# Side-chain swaps in a minibinder for a CoA-binding protein

A phenylalanine sits on a helix near the end of the target chain, with several binder side chains gathered around it. The target is a CoA-binding protein from a Bacteroidales bacterium, and the binder is a 70-residue design with three helices and an acidic tail.

Target sequence: MTKKESVEQFLNSKCIAIIGVSSNPKTYSRMVYDAFCERGYNVLAVNPKLTEINGAKCYPTINSLPEAVDAVIIIIKGEKAKDILNDAINKGFKNIWMHFGCNLKNPETITMGKDINLISGECAFMWLQPVEGFHKFHRFVKGLFSQEHR

Starting binder: SEFEERAEAVLEEVAEFAANFGNLTPSDQMIVMYQIAKMITGDEELAKEVFKALVERYDKEAGDDDDEYQ

Predicted complex (target, then binder):
């Protein structure tokens, strides 16, 4: 399965949980969560320190997630990311995205031999649909770097 | 002069870009920035590396967050 196919399969999930979302809208993890919400995805936030984000329920743990959730994005750094990955595997998730920034080396060795669609090292901002009207930004940049001199 | 006319056109385009970009949500700004990186480099793999480096720097400079997942 190509990287594109893996990401597309993940994004076709009915309900996606995002692990490690901050309530602070200026944080990277919150911007990822907001990007999914803004595009109409059914996303749930997980953070043991929060009960809600923007009036939506925030779940304390991966084990507290409703059964309908079928994909998980992990935005947690270091050894804790490994623990969360193992929790996701044990919970039975088949679609797991170790988001860029986790800094977990070779997560594929943990999922090896399992029927799991693992995405790692990818950032959601590289895969989500651009904004409506993006062509005006494209036109600006293309015009600025034009090689036509007179 | 033709230089002065070209400079004015560039400044008007920069002003329009800034207004349009500023009206975006922070999430949309990140997505637009990635797309711009692809256009400037002309190399998708290089653009991914540059964008990831910018995201890492942003993440490190965000400072402490009392509700960060521990």
């Amino acid at each position: 399965m190509t990287k594109k196919e893996s990401v597309e399969q993940f994004l076709n999930s009915k309900c996606i949980a995002i692990i490690g979302v901050s309530s602070n809208p200026k944080t990277y993890s919150r911007m990822v969560y907001d990007a999914f919400c803004e595009r109409g995805y059914n996303v749930l936030a997980v953070n043991p320190k929060l009960t809600e984000i923007n009036g939506a329920k925030c779940y304390p743990t991966i084990n507290s997630l409703p059964e309908a959730v079928d994909a998980v994005i992990i935005i947690i750094k270091g050894e804790k990311a490994k623990d969360i990955l193992n929790d996701a595997i044990n919970k039975g998730f088949k679609n797991i995205w170790m988001h860029f920034g986790c800094n977990l080396k070779n997560p594929e060795t943990i999922t090896m031999g399992k029927d799991i669609n693992l995405i790692s090292g990818e950032c959601a901002f590289m895969w989500l649909q651009p904004v409506e009207g993006f062509h005006k930004f494209h036109r600006f940049v293309k015009g600025l770097f034009s090689q036509e001199h007179r | 002069s033709e230089f002065e006319e070209r400079a004015e056109a560039v400044l008007e385009e920069v002003a329009e870009f800034a207004a349009n970009f500023g009206n975006l949500t922070p999430s949309d700004q990140m997505i637009v920035m990635y797309q711009i990186a692809k256009m400037i480099t002309g190399d998708e793999e290089l653009a991914k590396e540059v964008f990831k480096a910018l995201v890492e720097r942003y993440d490190k400079e965000a400072g402490d967050d009392d509700d960060e997942y521990q």

That phenylalanine is target Phe137. The binder also covers a hydrophobic patch around target Phe125 and Met126, while its tail reaches the loop holding target Ser22. All structures and effects on binding here are computed predictions, not measurements. Each candidate makes a few swaps in the parent, the best design so far, and is compared with it.

## Candidate 1: L24I/T25N/D67M

Is L24I/T25N/D67M harmful or helpful?

Prediction: Harmful, apparently, so the parent stays.

In the binder's first loop, Leu24 rests against target Val131 and Phe137, and Thr25 hydrogen-bonds to target Glu38. Their replacements only graze the surface. In the tail, Met67 cannot reproduce aspartate's hydrogen bonds to target Ser22 and Ser23. The pose also shifts, so the blame is hard to divide.

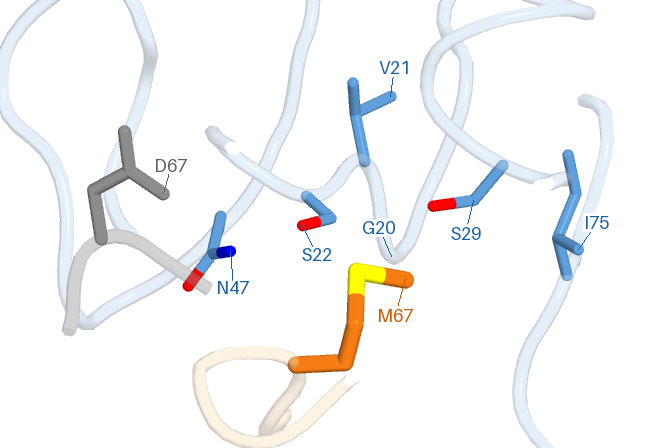
D67M near target Ser22 and Asn47, with the old binder laid onto the new pose: old side chain gray, new one orange, target residues blue. Here and below, any dashes link polar atoms that lie close in one sampled model; some don't hold up in repeat predictions, and the text doesn't count them.

## Candidate 2: V32D/Y69I

V32D/Y69I: keep or toss, binding-wise?

Prediction: Toss; modelled binding worsens sharply.

Val32, on binder helix 2, normally meets target Phe134 and Phe137, while the tail's Tyr69 nestles among target Ile19, Pro48 and Ile76. The candidate cannot be placed reliably, so its contacts are unknown. Burying a carboxylate against aromatic rings is a plausible cost, as is losing the tyrosine.

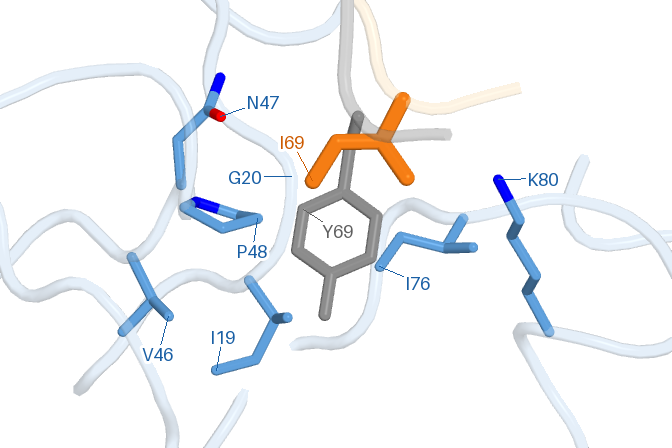
Y69I with target Ile19, Pro48 and Ile76.

## Candidate 3: R6K/K48E

How does R6K/K48E affect binding?

Prediction: Neutrally; expected binding is about the same, and the parent stays.

On binder helix 1, Lys6 drops arginine's hydrogen bond to the backbone of target Glu148. On helix 3, Glu48 still leans on target Met126, though it brings a negative charge near target Glu122. This parent seems to tolerate both changes.

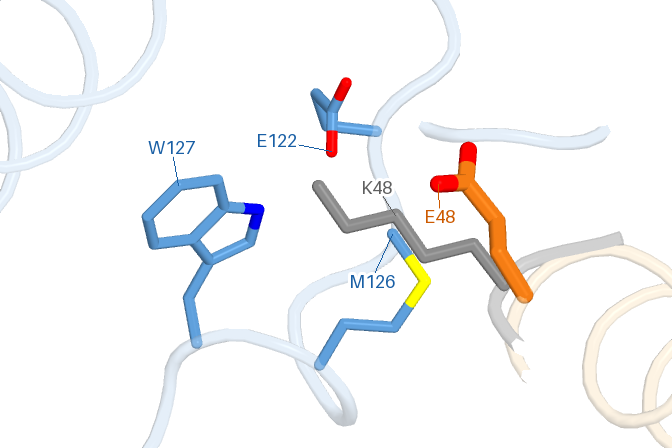
K48E beside target Glu122, Met126 and Trp127.

## Candidate 4: V14F/Q35G

Does V14F/Q35G hurt or help?

Prediction: It appears to hurt, and is dropped.

Binder Phe14 touches target Phe140 as valine did, so the larger ring finds no new partner. Gly35 gives up most of glutamine's contact with target Phe134. Glycine also tends to loosen helices, which may matter in the middle of binder helix 2.

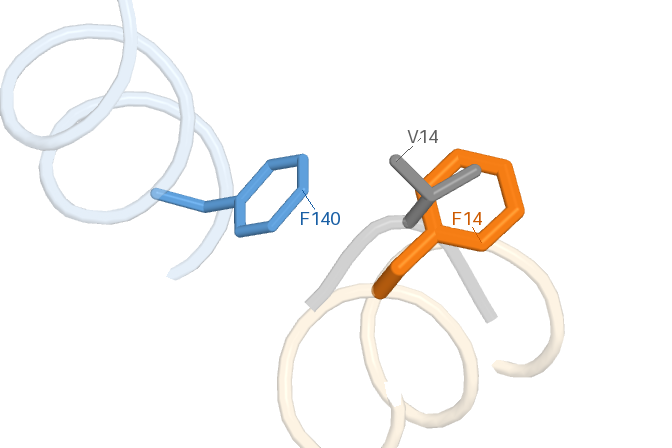
V14F next to target Phe140.

## Candidate 5: F17M/D67E

F17M/D67E: keep or toss?

Prediction: Toss; computed binding weakens.

Binder Phe17 spans target Phe137 and Phe140, whereas methionine reaches only the former. Binder residues 20, 21 and 24 also lose touch with target Phe137. In the tail, Glu67 keeps the charge but trades the bonds to target Ser22 and Ser23 for a backbone bond to target Lys49. Either loss could be responsible.

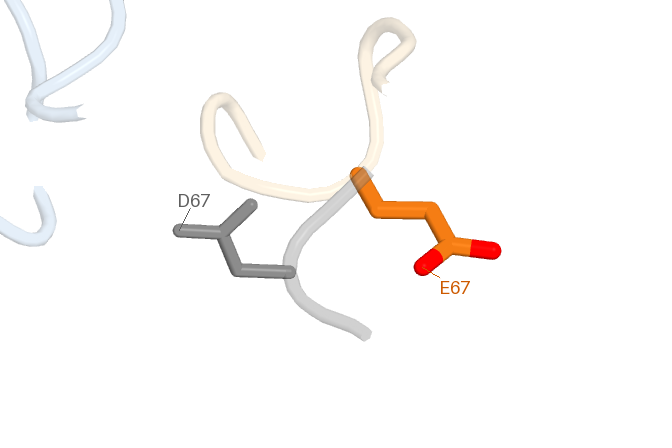
D67E, with the old binder laid onto the new pose.

## Candidate 6: E13K/I40V

What does E13K/I40V do to binding?

Prediction: Little; modelled binding is essentially unaltered, and neither swap is kept.

Binder residue 13 lies against target Phe140 with either charge, probably through its carbon stem. Val40, on helix 2, is smaller than isoleucine but still reaches target Phe145.

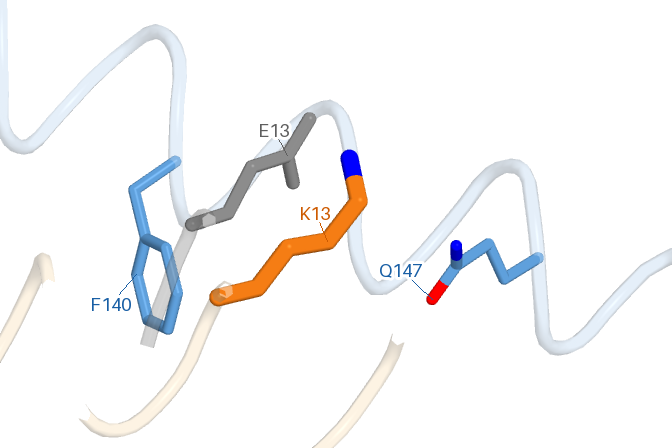
E13K near target Phe140 and Gln147.

## Candidate 7: L24I/V32T/F51V

Is L24I/V32T/F51V harmful or helpful?

Prediction: Harmful, it seems; the parent stands.

Binder Ile24 leaves target Val131 and Phe137 for Gly133. Thr32 keeps target Phe137 but loses Phe134, and brings a hydroxyl into oily surroundings. On helix 3, Val51 holds target Met126 without reaching Phe125 as the ring did. Thinner hydrophobic coverage is the likely common thread.

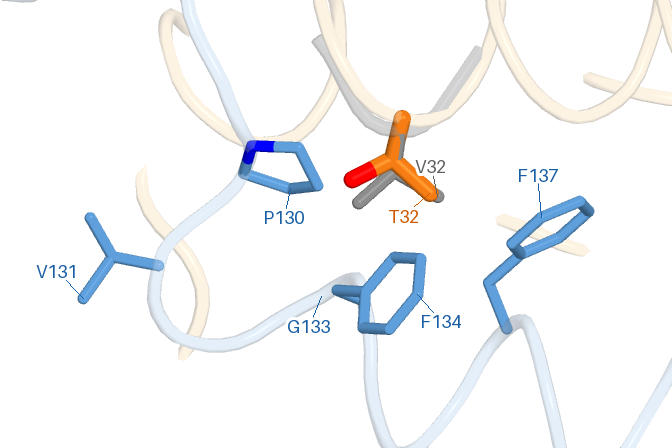
V32T among target Pro130, Phe134 and Phe137.

## Candidate 8: M30K/E56K

M30K/E56K: keep or toss, binding-wise?

Prediction: Toss; binding is expected to worsen.

The contacts alone do not explain it: binder residue 30 still meets target Met31 and Phe125, and residue 56 still meets target Phe100. One possibility is that Lys30 pays for holding a charge between two nonpolar side chains.

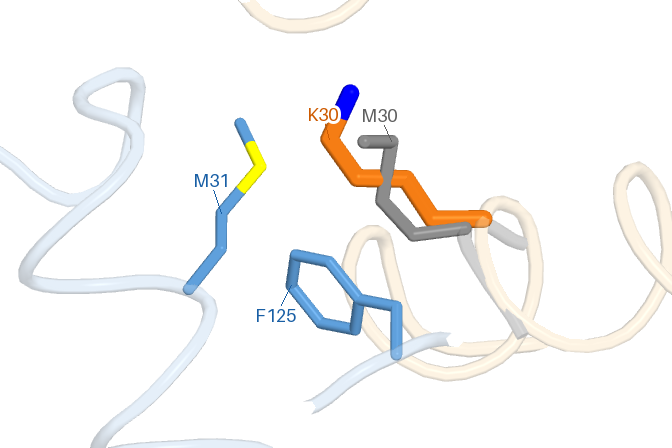
M30K with target Met31 and Phe125.

## Candidate 9: F17H/D28S

What is the effect of F17H/D28S?

Prediction: Unfavourable; computed binding suffers, so the parent remains.

Binder His17, more polar than phenylalanine, keeps target Phe140 but lets go of Phe137. On helix 2, Ser28 exchanges aspartate's salt bridge to target Arg39 for a hydrogen bond to target Glu38. Relieving the like-charge pairing with that glutamate apparently does not cover the losses.

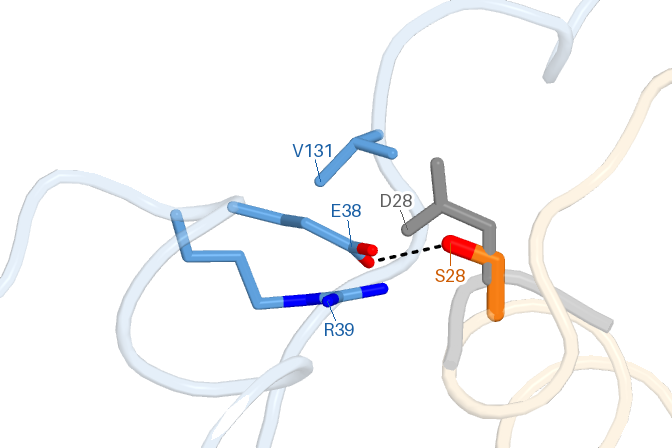
D28S beside target Glu38, Arg39 and Val131.

## Candidate 10: V32I/K52L

Does V32I/K52L hurt or help?

Prediction: It appears to help, and becomes the new parent.

Binder Leu52 retains lysine's contacts with target Phe100 and Met126, giving up a hydrogen bond to the backbone of target Gly121. An uncharged side chain probably suits this patch better. Ile32 stays on target Phe137, though not Phe134, and binder Lys48 gains a salt bridge to target Glu122. Neither swap can take sole credit.

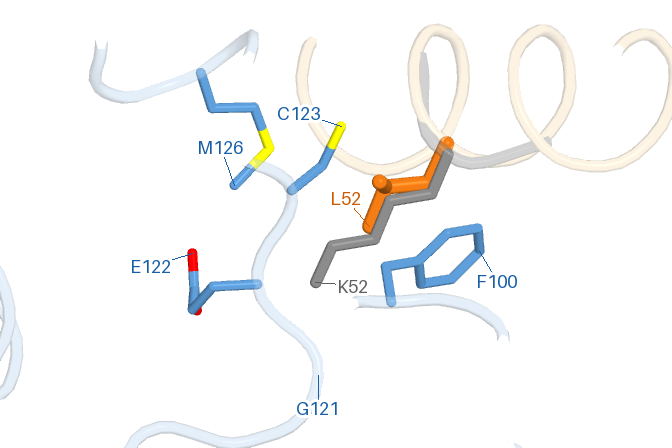
K52L near target Phe100, Gly121 and Met126.

## Candidate 11: P26R/A62N/D65L

P26R/A62N/D65L: keep or toss?

Prediction: Keep; modelled binding improves, and all three join the parent.

At the start of binder helix 2, Arg26 preserves proline's contact with target Met31 and adds one with target Lys26, despite their shared charge. Binder Asn62 and Leu65 only brush the target, while Asp67 picks up a hydrogen bond to target Ser22. These additions may outweigh the repulsion.

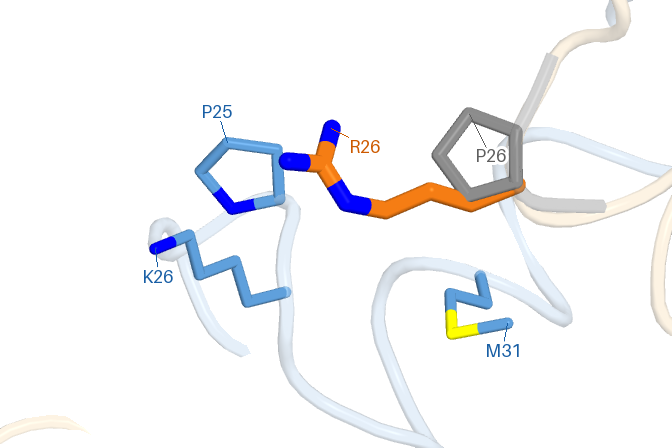
P26R with target Pro25, Lys26 and Met31.

## Candidate 12: N20Q/M30I/E68A

How does N20Q/M30I/E68A affect binding?

Prediction: Neutrally; expected binding hardly moves, and the parent stays.

Binder residue 20 switches from target Phe137 to Lys136, and tail residue 68 has little contact before or after. Ile30 holds methionine's partners, target Met31 and Phe125. Set beside the earlier lysine, this suggests that staying nonpolar matters more there than exact shape.

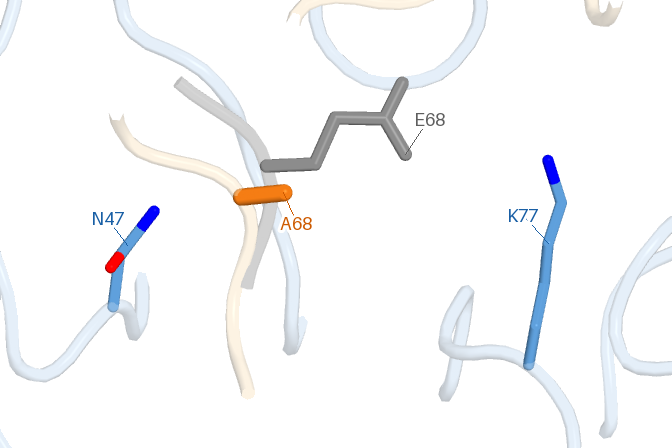
E68A near target Asn47 and Lys77.

## Candidate 13: Q35L/D67E

Is Q35L/D67E harmful or helpful?

Prediction: Harmful, apparently; neither swap is kept.

Binder Leu35 retains target Phe134 and adds Pro130, but Glu67 forfeits the hydrogen bonds to target Ser22, Ser23 and Asn47. Neighbouring tail residues also release target Lys49. The tail is the likelier culprit, since glutamate's extra carbon may spoil the fit against the serine loop.

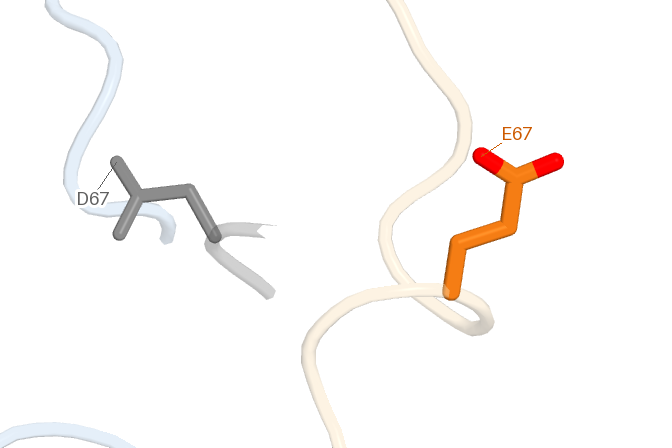
D67E, shown with the old binder overlaid on the new pose.

## Candidate 14: E13A/L24V

E13A/L24V: keep or toss, binding-wise?

Prediction: Keep; computed binding improves, making this the parent.

Both side chains shrink: binder Ala13 now just skims target Phe140, and Val24 loses leucine's contact with target Phe137. Around them, binder Glu16 settles on target Phe140, Phe21 on target Lys136, and Gln35 on target Phe137, while other contacts lapse. The helices may sit together better, but the contacts offer no clear explanation.

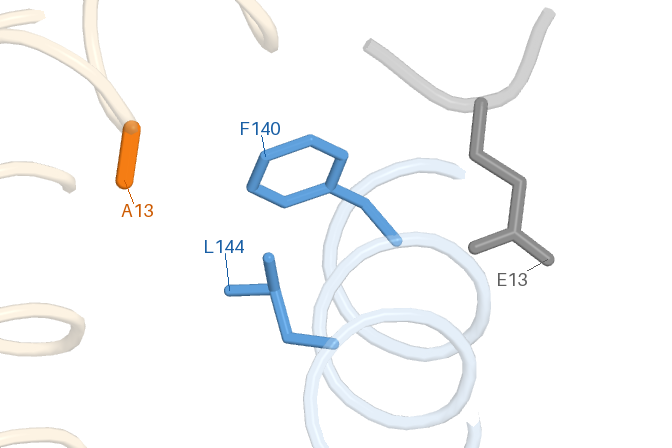
E13A near target Phe140 and Leu144, with the old binder laid onto the new pose.

## Candidate 15: R26F/V55M/D64E

What is the effect of R26F/V55M/D64E?

Prediction: Unfavourable; modelled binding suffers, and the parent stands.

Binder Phe26 keeps arginine's partners without the charge, and Met55 adds target Phe125 to valine's contacts with target Tyr28 and Phe100. Glu64, however, loses aspartate's hold on target Ser22 and Thr27. That loss or crowding by methionine could contribute, but the cause is unresolved.

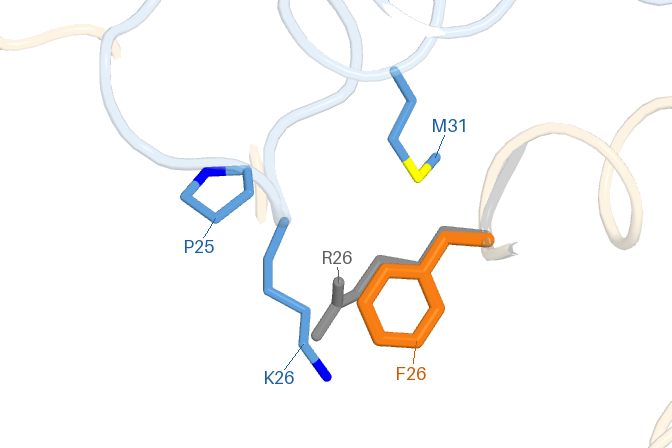
R26F beside target Pro25, Lys26 and Met31.

## Candidate 16: S27N/D28S/F51L

Does S27N/D28S/F51L hurt or help?

Prediction: It appears to hurt badly, and is dropped.

Binder Ser27 hydrogen-bonds to the backbone of target Met31 and Ala35; the bulkier asparagine bonds to target Glu38 and Arg39 instead. Ser28 reduces the salt bridge with that arginine to a hydrogen bond, Thr25 loses target Glu38, and Leu51 loses target Met126. The new polar contacts seem poor compensation.

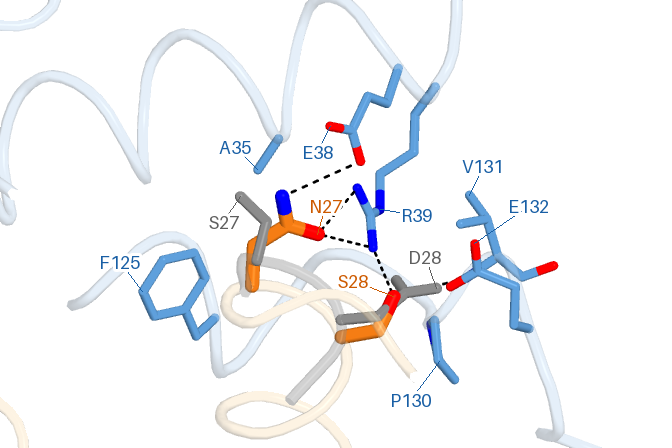
S27N/D28S with target Ala35, Glu38, Arg39 and Val131.

## Candidate 17: Q35L/D64G

Q35L/D64G: keep or toss?

Prediction: Either; expected binding is about the same, so the parent carries on.

Binder Leu35 stays on target Phe137 and adds Pro130. Gly64 gives up the contacts with target Ser22 and Thr27. Those may be dispensable, or the two swaps may offset each other.

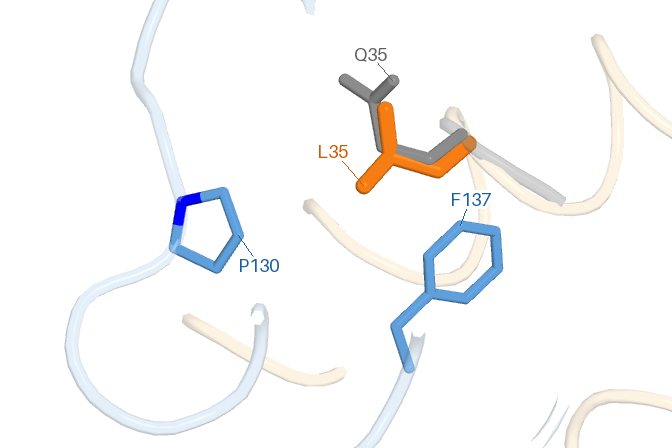
Q35L next to target Pro130 and Phe137.

## Candidate 18: F21Y/L52M/Q70E

How does F21Y/L52M/Q70E affect binding?

Prediction: Unfavourably; computed binding weakens, and the parent remains.

Binder Tyr21 keeps target Lys136 and Phe140, Met52 adds target Cys123 to leucine's partners, and Glu70 trades contact with target Ile76 for a salt bridge to target Lys80. Binder Asp64 loses its bond to target Ser22. Such modest exchanges do not readily account for the decline.

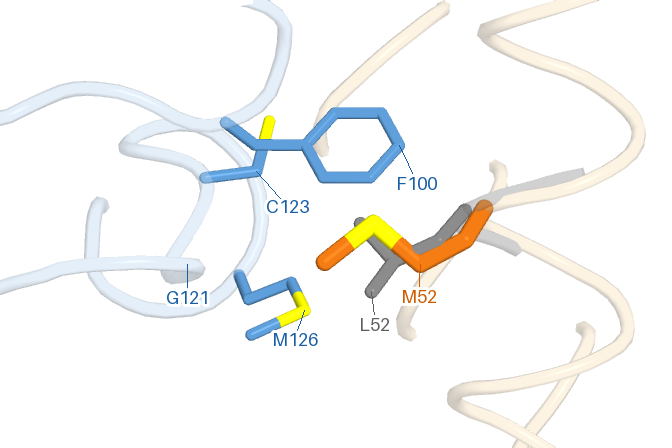
L52M among target Phe100, Cys123 and Met126.

## Candidate 19: Q35L/K48D

Is Q35L/K48D harmful or helpful?

Prediction: Very harmful, apparently; the parent stays.

No trustworthy complex emerges. In the parent, Gln35 touches target Phe137, while Lys48 lies on target Met126 and pairs with target Glu122. Q35L was tolerated in candidate 17, so suspicion falls on Asp48. Charge alone may not explain it, since Glu48 was tolerated in candidate 3. Aspartate is shorter and less suited to helices, and this parent has a salt bridge to lose.

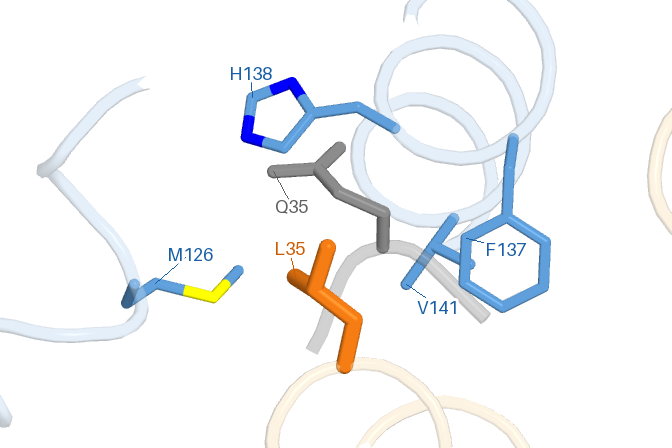
Q35L with target Met126, Phe137, His138 and Val141.

## The resulting design

Candidate 14 is the best overall, carrying E13A/L24V/P26R/V32I/K52L/A62N/D65L. Its predicted binding is far better than that of the starting design, and its interface is modelled with confidence.

Final binder: SEFEERAEAVLEAVAEFAANFGNVTRSDQMIIMYQIAKMITGDEELAKEVFLALVERYDKENGDLDDEYQ

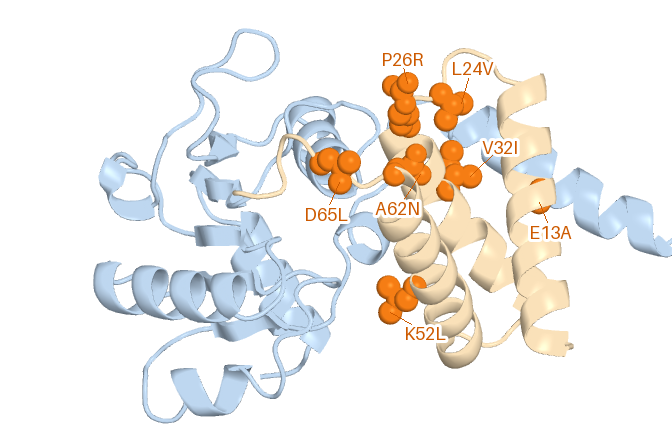
The whole final complex, with the target pale blue, the binder pale orange and side chains that differ from the start as orange spheres.

## What this target wants

Because the swaps come in groups, lessons about single positions are inferences. The predictions favour a hydrophobic centre: binder Phe17 across target Phe137 and Phe140, Ile32 against target Phe137, Phe51 on target Phe125 and Met126, and Leu52 on target Phe100 and Met126. Binder position 30 accepts methionine or isoleucine.

Around that centre they favour specific polar partners: binder Ser27 against the target backbone, Asp28 with target Arg39, Lys48 with target Glu122, and Asp67 at target Ser22. Small side chains suffice at binder positions 13 and 24, and arginine is accommodated at 26.

The changes to avoid in the binder, by these predictions, are polar or charged residues at 32, lysine at 30, loss of the phenylalanine at 17 or 51, serine at 28 and aspartate at 48. Even a conservative swap deserves caution at Asp67, where glutamate keeps the charge but misses the serine loop.